# Fitting a nanobody to a blue copper protein

How does a binder hold a surface where aromatic rings sit among amides, carboxylates and backbone groups? Covering the rings means displacing water, and any polar group buried along the way needs a new partner. That is the problem at this site on a blue (type 1) copper domain-containing protein from unclassified Flavobacteriales, and the binder is a 115-residue nanobody. The structures and binding outcomes here are all predictions, with no affinity measurements behind them.

Target: MKRLLLLFIPLMFFFSCEKEKSNSEEEVSSTITHTIFAGNFYYDPPSITINQGEEIRWINDGGLHDVNGEINSLTNMPFDNPETFNSPSTSIVGDEIYRHTFNAPGFYNYDCSVGGHALNGMTATITVVAVD

Starting nanobody: EVQLVESGGGLVQTGDSLRLSCAASGSTSGIKVMAWFRQAPGKQRELVARVFKSGTIDYADFAKVRFTISRDTAKQTVYLQMSSLRPEDTAVYYCAVPDSEDAYWGQGTQVTVSS

Predicted complex (target, then binder):
Amino acid sequence: MKRLLLLFIPLMFFFSCEKEKSNSEEEVSSTITHTIFAGNFYYDPPSITINQGEEIRWINDGGLHDVNGEINSLTNMPFDNPETFNSPSTSIVGDEIYRHTFNAPGFYNYDCSVGGHALNGMTATITVVAVD
Amino acid sequence: EVQLVESGGGLVQTGDSLRLSCAASGSTSGIKVMAWFRQAPGKQRELVARVFKSGTIDYADFAKVRFTISRDTAKQTVYLQMSSLRPEDTAVYYCAVPDSEDAYWGQGTQVTVSS
């Protein structure tokens, strides 16, 4: 009569509830990724509009470049972006320099912090539209 | 190896128009953007306008109203139509084309706007 440990049945009931809550977060896994090319001395496109929660990746198109969304290279003042973002630099053509998921709606400015690249026009903008 | 030849500069009066041309030759099939920059005496070089292979156009704020960039892809030529010229537009105007390691610059064309 030691097989009447039916007290384990309530534990299975709790596991079902917890797993259903975890499944609701899978909706965030679907991401649209936009591509920007970085070359001498440009980001292409130089202006892009994306929805909140979408991602941008930057691909090296020639030269040594980074993606600098923190300190404006022309003014040495902060960009005052809704989020800050920065990358290391790379010179490897075809390599991904950086990617970033934009969660804060608003207007973003960024540039290349390498040498005089911003002075040569290597600046760009992103508009992140709030989703309903 | 891209060669750039600017033309169309000159001496004009306030309110006049000029059309600058930049012809690219050599290994042009990889050109992704063509740009105009200018440098006034004692000032740093600044972007005026650029056109991407996609057709996207980007203007500096001072250029948006008075200047128009266009590209003839068959001729690998970019144009800058400048209207309502002012003395502050006096500068050497440079054409630029990117390379994988650097940028190609033309020798420039002088624009002088007298009052």
């Amino acid at each position: 009569m030691k097989r009447l440990l039916l007290l384990f049945i309530p534990l299975m009931f709790f596991f079902s509830c917890e797993k259903e809550k975890s499944n609701s977060e899978e909706e965030v896994s679907s991401t649209i990724t936009h591509t920007i090319f970085a070359g001498n001395f440009y980001y292409d496109p130089p202006s892009i509009t994306i929805n909140q929660g979408e991602e941008i990746r930057w691909i090296n198109d020639g030269g040594l470049h980074d993606v600098n969304g923190e300190i404006n290279s022309l003014t040495n003042m902060p960009f005052d972006n809704p989020e800050t973002f920065n990358s290391p630099s790379t010179s490897i053509v075809g390599d991904e320099i950086y990617r970033h998921t934009f969660n804060a709606p608003g207007f973003y400015n960024y540039d290349c912090s390498v040498g005089g690249h911003a002075l040569n026009g290597m600046t760009a903008t992103i508009t992140v539209v709030a989703v309903d | 190896e891209v060669q750039l030849v600017e033309s169309g500069g000159g001496l004009v009066q306030t309110g006049d128009s000029l059309r600058l041309s930049c012809a690219a030759s050599g290994s042009t099939s990889g050109i992704k953007v063509m740009a105009w920059f200018r440098q006034a005496p004692g000032k740093q070089r600044e972007l005026v306008a650029r056109v991407f292979k996609s057709g996207t156009i980007d203007y500096a704020d001072f250029a948006k109203v008075r200047f128009t960039i266009s590209r003839d892809t068959a001729k690998q030529t970019v144009y800058l139509q400048m209207s309502s010229l002012r003395p502050e537009d006096t500068a050497v105007y440079y054409c630029a084309v990117p390379d994988s390691e650097d940028a190609y610059w033309g020798q420039g064309t002088q624009v002088t706007v007298s009052s």

Numbering runs sequentially along each chain, without an antibody scheme. Each mutant is compared with the parent, the best design so far.

## 1. R50S+P98D+E101D

Problem: The binder's Arg50, in CDR2, hydrogen-bonds to the backbone of target Phe41 and Gly121. In CDR3, Pro98 rests on target Asn40 and Tyr42, and Glu101 makes a backbone hydrogen bond with Asn40. How do a serine and two aspartates fare?

Solution: Predicted binding is weaker, and no reliable pose emerges. Lost arginine bonds or a carboxylate beside an aromatic ring could each be responsible.

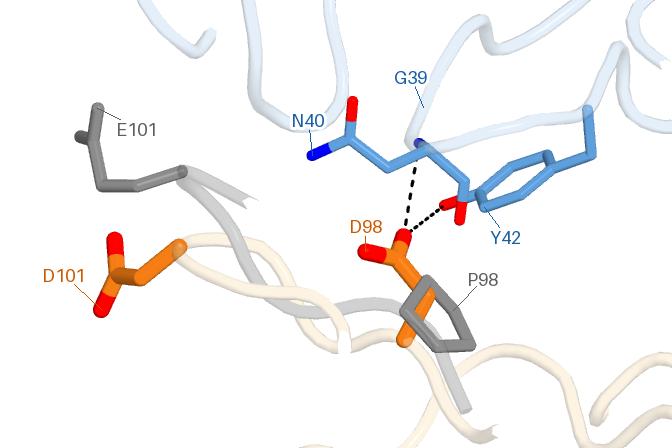
P98D and E101D near target Gly39, Asn40 and Tyr42, with old side chains gray, new ones orange and target residues blue. Dashes in these pictures mark polar contacts in a single prediction; the text follows the consensus of the predictions, so the two can differ.

## 2. R50M+T56I

Problem: Binder Arg50 bonds to the target backbone, while its CDR2 neighbor Thr56 touches target Pro46. What if both become hydrophobic?

Solution: This mutant is less likely to bind, by the model, and its placement is uncertain. Methionine has much of arginine's reach but none of its side-chain donors, a plausible cost, though isoleucine may also contribute.

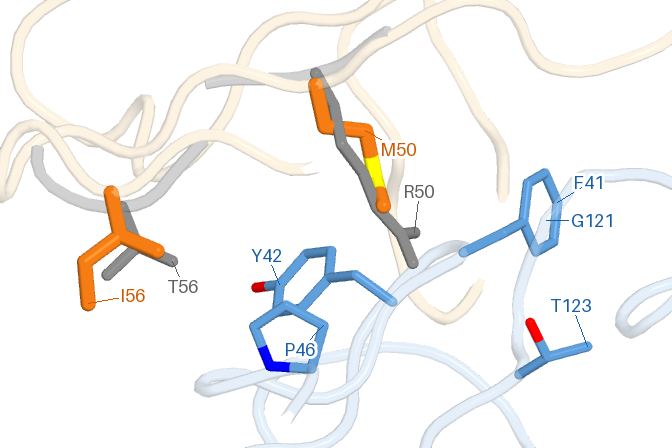
R50M and T56I laid onto the parent's pose, near target Phe41, Pro46, Gly121 and Thr123.

## 3. D58Y

Problem: Binder Asp58, in CDR2, lies against target Pro46. Aromatic rings often stack on proline, so how does tyrosine do?

Solution: It is inferior by the score. The model cannot place the complex with confidence, so the cause is unclear, but the ring may be too bulky here.

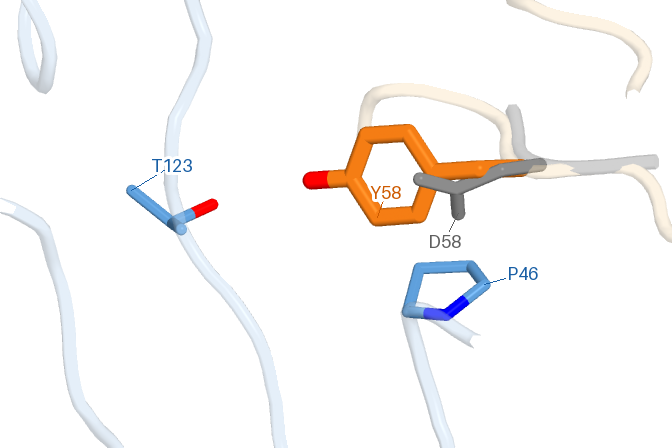
D58Y beside target Pro46 and Thr123.

## 4. D99T

Problem: Binder Asp99, in CDR3, has a backbone hydrogen bond with target Asn40. Does its charge matter?

Solution: Predicted binding is about the same, and the parent stays. Thr99 keeps the bond, which suggests that this contact does not need the carboxylate.

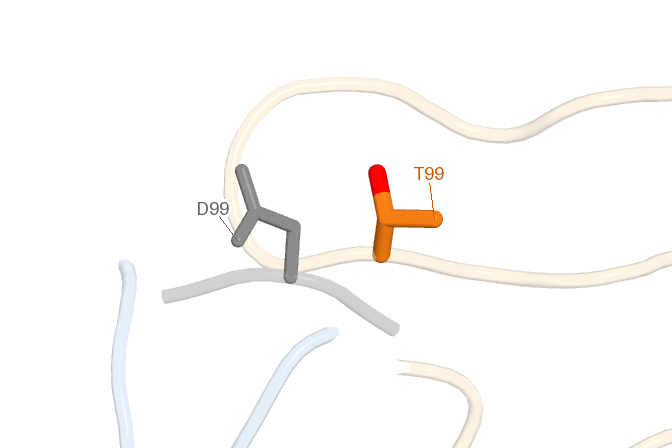
D99T, with no target residue close enough to be drawn.

## 5. V33S+F52Y+A103F

Problem: Binder Val33 (CDR1) touches target Tyr42, Phe52 (CDR2) covers Tyr42, Asp44 and Pro46, and Ala103 (CDR3) meets Phe41. What do two hydroxyls and an extra ring do?

Solution: The mutant is inferior by the score, with no dependable pose. The hydroxyls may lack partners, or Phe103 may crowd the target.

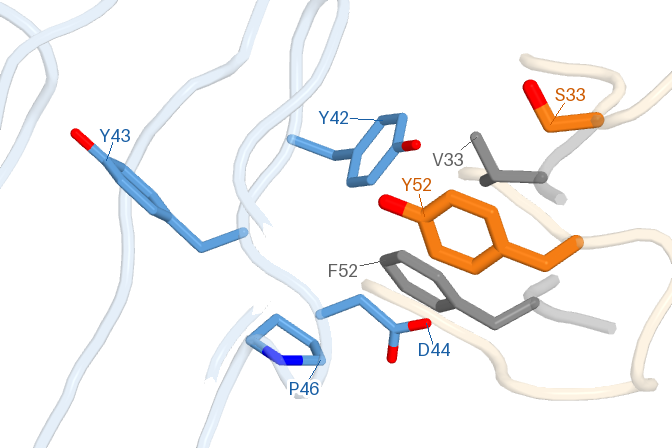
F52Y and V33S near target Tyr42, Tyr43, Asp44 and Pro46.

## 6. R50D+D102T

Problem: Binder Arg50 bonds to the backbone of target Phe41 and Gly121, and Asp102 in CDR3 makes a backbone bond with Asn40. What follows from reversing one charge and removing the other?

Solution: Predicted binding is weaker and the pose is unresolved. Aspartate cannot donate to backbone carbonyls and may repel them, although the threonine's share is unknown.

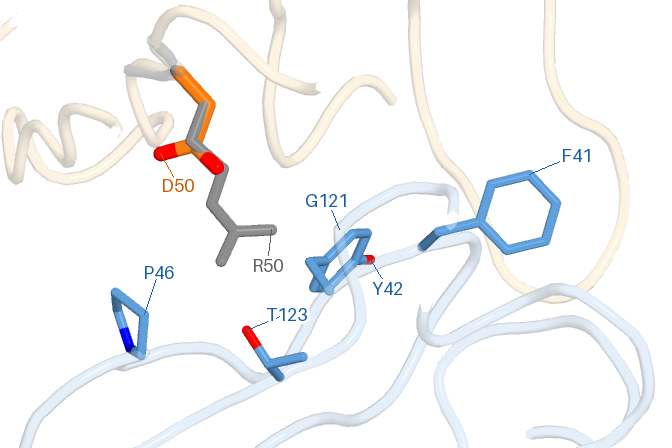
R50D laid onto the parent's pose, near target Phe41, Gly121 and Thr123.

## 7. K32P

Problem: Binder Lys32, in CDR1, lies against target Asp61 and forms a salt bridge with it. How does proline compare?

Solution: The mutant is more likely to bind, by the model, and becomes the parent. Pro32 gives up the salt bridge and rests on target Tyr42. Exposed salt bridges are often worth little, so ring contact and a stiffer loop may outweigh the loss in this setting.

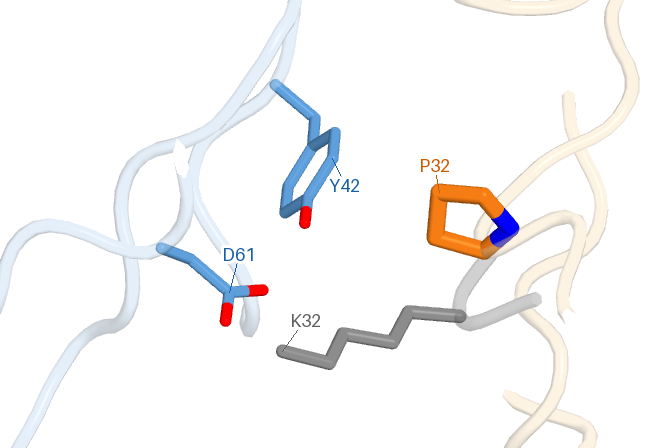
K32P with target Tyr42 and Asp61.

## 8. R50P+D99E

Problem: In this parent, binder Arg50 bonds to the backbone of target Gly121 and Thr123, and Asp99 keeps its backbone bond with Asn40. What about proline and a longer acid?

Solution: Predicted binding is far weaker, and the model settles on no clear pose. Proline removes the arginine's donors and may distort the binder's strand, though glutamate could add to the damage.

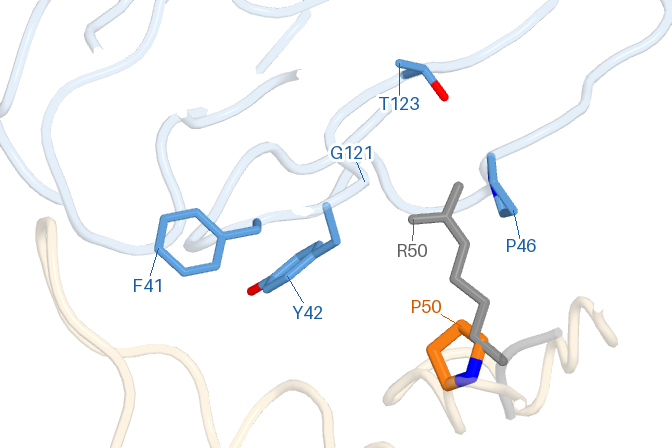
R50P near target Phe41, Gly121 and Thr123.

## 9. D99R+D102T

Problem: Binder Asp99 has its backbone bond with target Asn40, and Asp102 now hydrogen-bonds to Asn120. How does a less acidic CDR3 fare against this acidic target?

Solution: It is inferior by the score and cannot be placed reliably. Any benefit from charge may be outweighed by arginine's bulk or by losing the Asn120 bond.

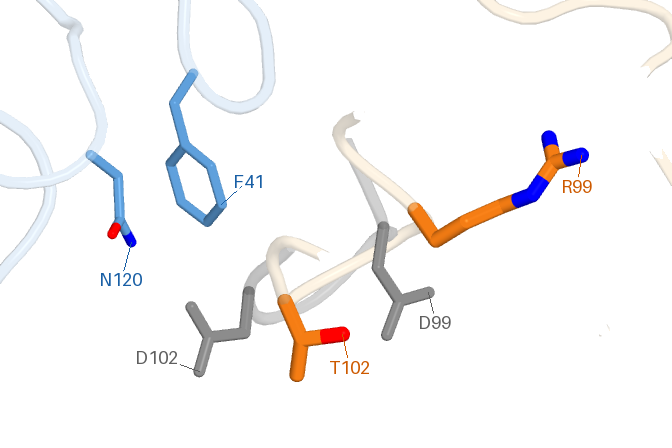
D102T and D99R near target Phe41 and Asn120.

## 10. P32K+D99H

Problem: Binder Pro32 sits on target Tyr42, and Asp99 bonds through backbone with Asn40. What happens with lysine back and histidine added?

Solution: The mutant is less likely to bind, by the model, and its pose is doubtful. Undoing the gain from mutant 7 could be enough, so this says little about histidine.

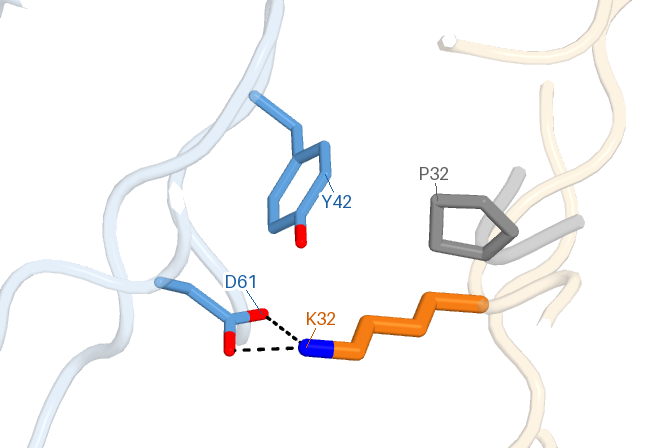
P32K with target Tyr42 and Asp61.

## 11. D99T+S100P+E101S

Problem: Binder Asp99 and Ser100 both make backbone bonds with target Asn40, while Glu101 only grazes Asn40 and Phe41. What does rewriting this stretch of CDR3 do?

Solution: Predicted binding is weaker, with no trustworthy pose. Proline is a suspect because it lacks a backbone NH and restricts the loop, but it is not tested alone.

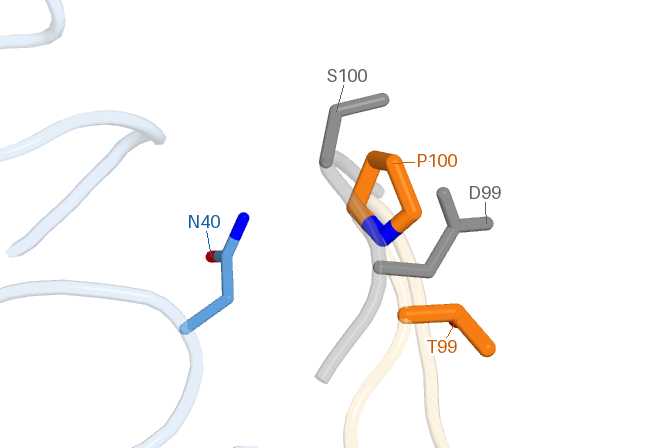
S100P and D99T near target Asn40.

## 12. D58N+D99S+D102N

Problem: Binder Asp58 touches target Pro46, Asp99 has a backbone bond with Asn40, and Asp102 bonds to Asn120. Can neutral polar residues stand in for all three?

Solution: The mutant is far inferior by the score and has no convincing pose. The contacts do not explain so large a drop from such mild changes.

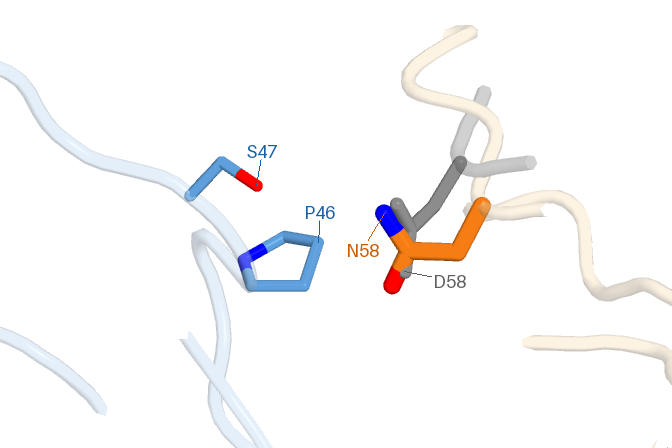
D58N near target Pro46 and Ser47.

## 13. V33E+P98L+S100Q

Problem: Binder Val33 brushes target Tyr42, Pro98 rests on Asn40, and Ser100 has a backbone bond with Asn40. How do three longer side chains fare?

Solution: This mutant is much less likely to bind, by the model, which leaves its position uncertain. A carboxylate beside Tyr42 may be costly, as may crowding around Asn40.

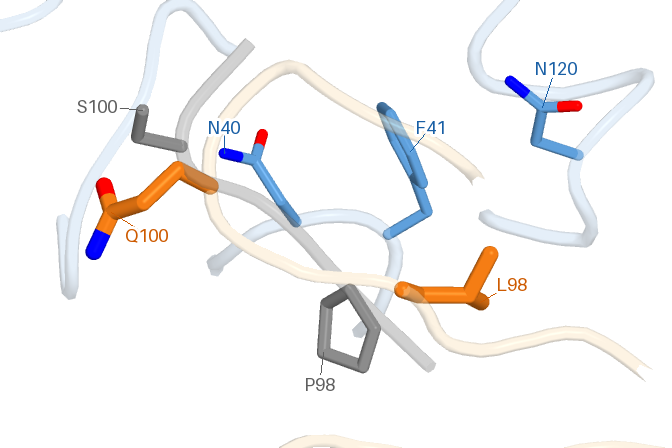
P98L and S100Q near target Asn40, Phe41 and Asn120.

## 14. E101S

Problem: Binder Glu101 makes only glancing contact with target Asn40 and Phe41. What does serine do by itself?

Solution: Predicted binding is stronger, and the change is carried forward. Ser101 only skims target Asn40 and Gly63, but other contacts shift. Binder Ser100 gains a backbone-to-backbone bond with Gly63, Pro98 moves from Asn40 to Tyr42, Arg50 trades Thr123 for Phe41, and Phe37 leaves Gly121.

Dropping an unpaired charge near an acidic surface may let the loop settle. The result also suggests that serine was not the trouble in mutant 11.

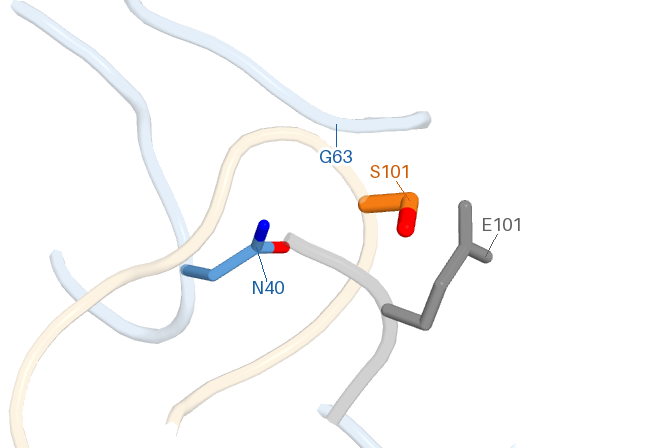
E101S near target Asn40 and Gly63.

## 15. P32K+P98F+S100A

Problem: Binder Pro32 and Pro98 both lie on target Tyr42, and Ser100 pairs its backbone with that of Gly63. What do lysine, phenylalanine and alanine bring together?

Solution: The mutant is far superior by the score and becomes the parent. Lys32 touches target Tyr42 and regains the Asp61 salt bridge. Phe98 lies against Asn40 and Phe41, while Ala100 contacts Tyr42 and Asp61 and pairs backbones with Asn40.

Binder Ser101 gains a backbone bond with Asn40 as Asp99 and Asp102 lose theirs. Arg50 returns from Phe41 to Thr123, and Phe37 meets Gly121 again. CDR3 seems to reseat with more nonpolar contact, though no single change can take the credit. Proline's advantage at position 32 may depend on the earlier CDR3.

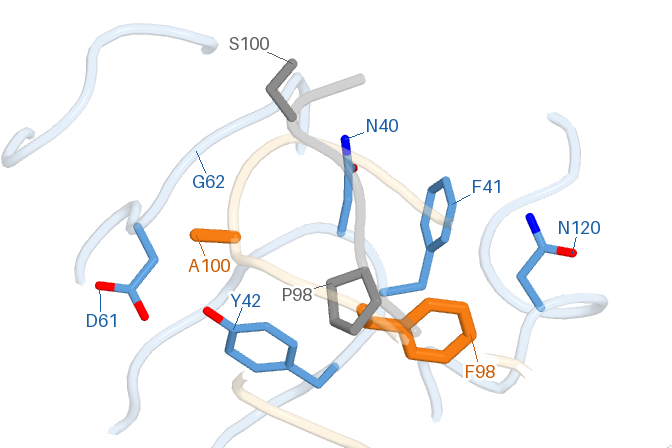
S100A and P98F, with the old binder laid onto the new pose, near target Asn40, Phe41, Tyr42 and Asp61.

## 16. I57L+D99T

Problem: Binder Ile57, in CDR2, has no lasting contact with the target, and Asp99 now only grazes Asn40. Do changes at these margins matter?

Solution: The mutant is more likely to bind, by the model, and both changes are kept. Leu57 still makes no steady contact and Thr99 just brushes Asn40, so the contacts do not explain the gain. D99T alone was neutral in a different parent, which leaves the credit undecided.

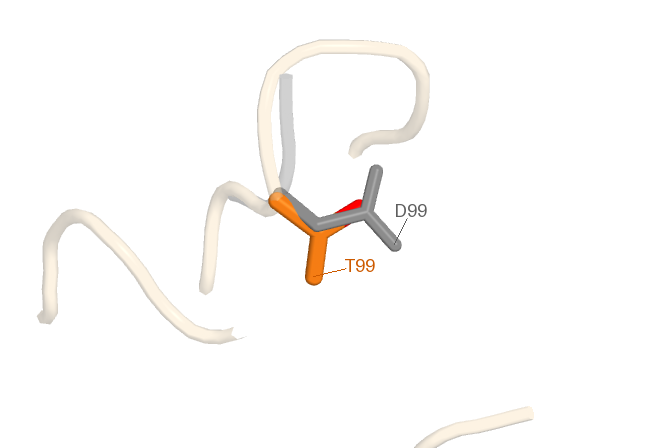
D99T, with no target residue near enough to appear.

## What this target wants

Mutant 16 is the best design overall, far superior to the start by the score and with a confidently predicted interface. It carries I57L+P98F+D99T+S100A+E101S, with the original lysine back at position 32.

Final nanobody: EVQLVESGGGLVQTGDSLRLSCAASGSTSGIKVMAWFRQAPGKQRELVARVFKSGTLDYADFAKVRFTISRDTAKQTVYLQMSSLRPEDTAVYYCAVFTASDAYWGQGTQVTVSS

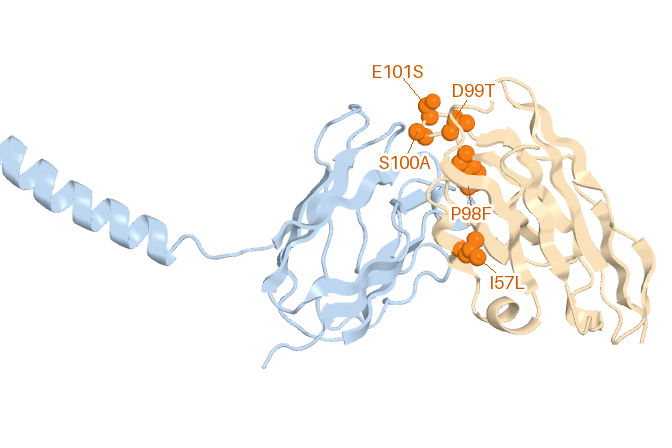
The final complex, with the target pale blue, the binder pale orange and side chains that differ from the start as orange spheres.

The predictions favor nonpolar cover for the target's rings. Binder Phe98 and Ala103 meet Phe41, while Val33, Phe52 and Lys32 meet Tyr42, the lysine without its salt bridge in the final model. Phe52, Thr56 and Asp58 share target Pro46. From the framework, Phe37, Gln44, Arg45 and Trp105 hold the target's Leu119 to Gly121 stretch, with Arg45 hydrogen-bonding to Asn120.

They also favor a long hydrogen-bond donor, arginine, at binder position 50, reaching the backbone of target Gly121 and Thr123. Every mutant lacking it fares worse, though each has other changes too. Small, uncharged residues suit binder positions 100 and 101, where backbone bonds engage target Asn40.

The clearest things to avoid are tyrosine at binder position 58 and glutamate at 101. Polar residues at 33, proline or glutamine at 100, and losing Asp102 also accompany weaker predicted binding, but only in combination with other changes.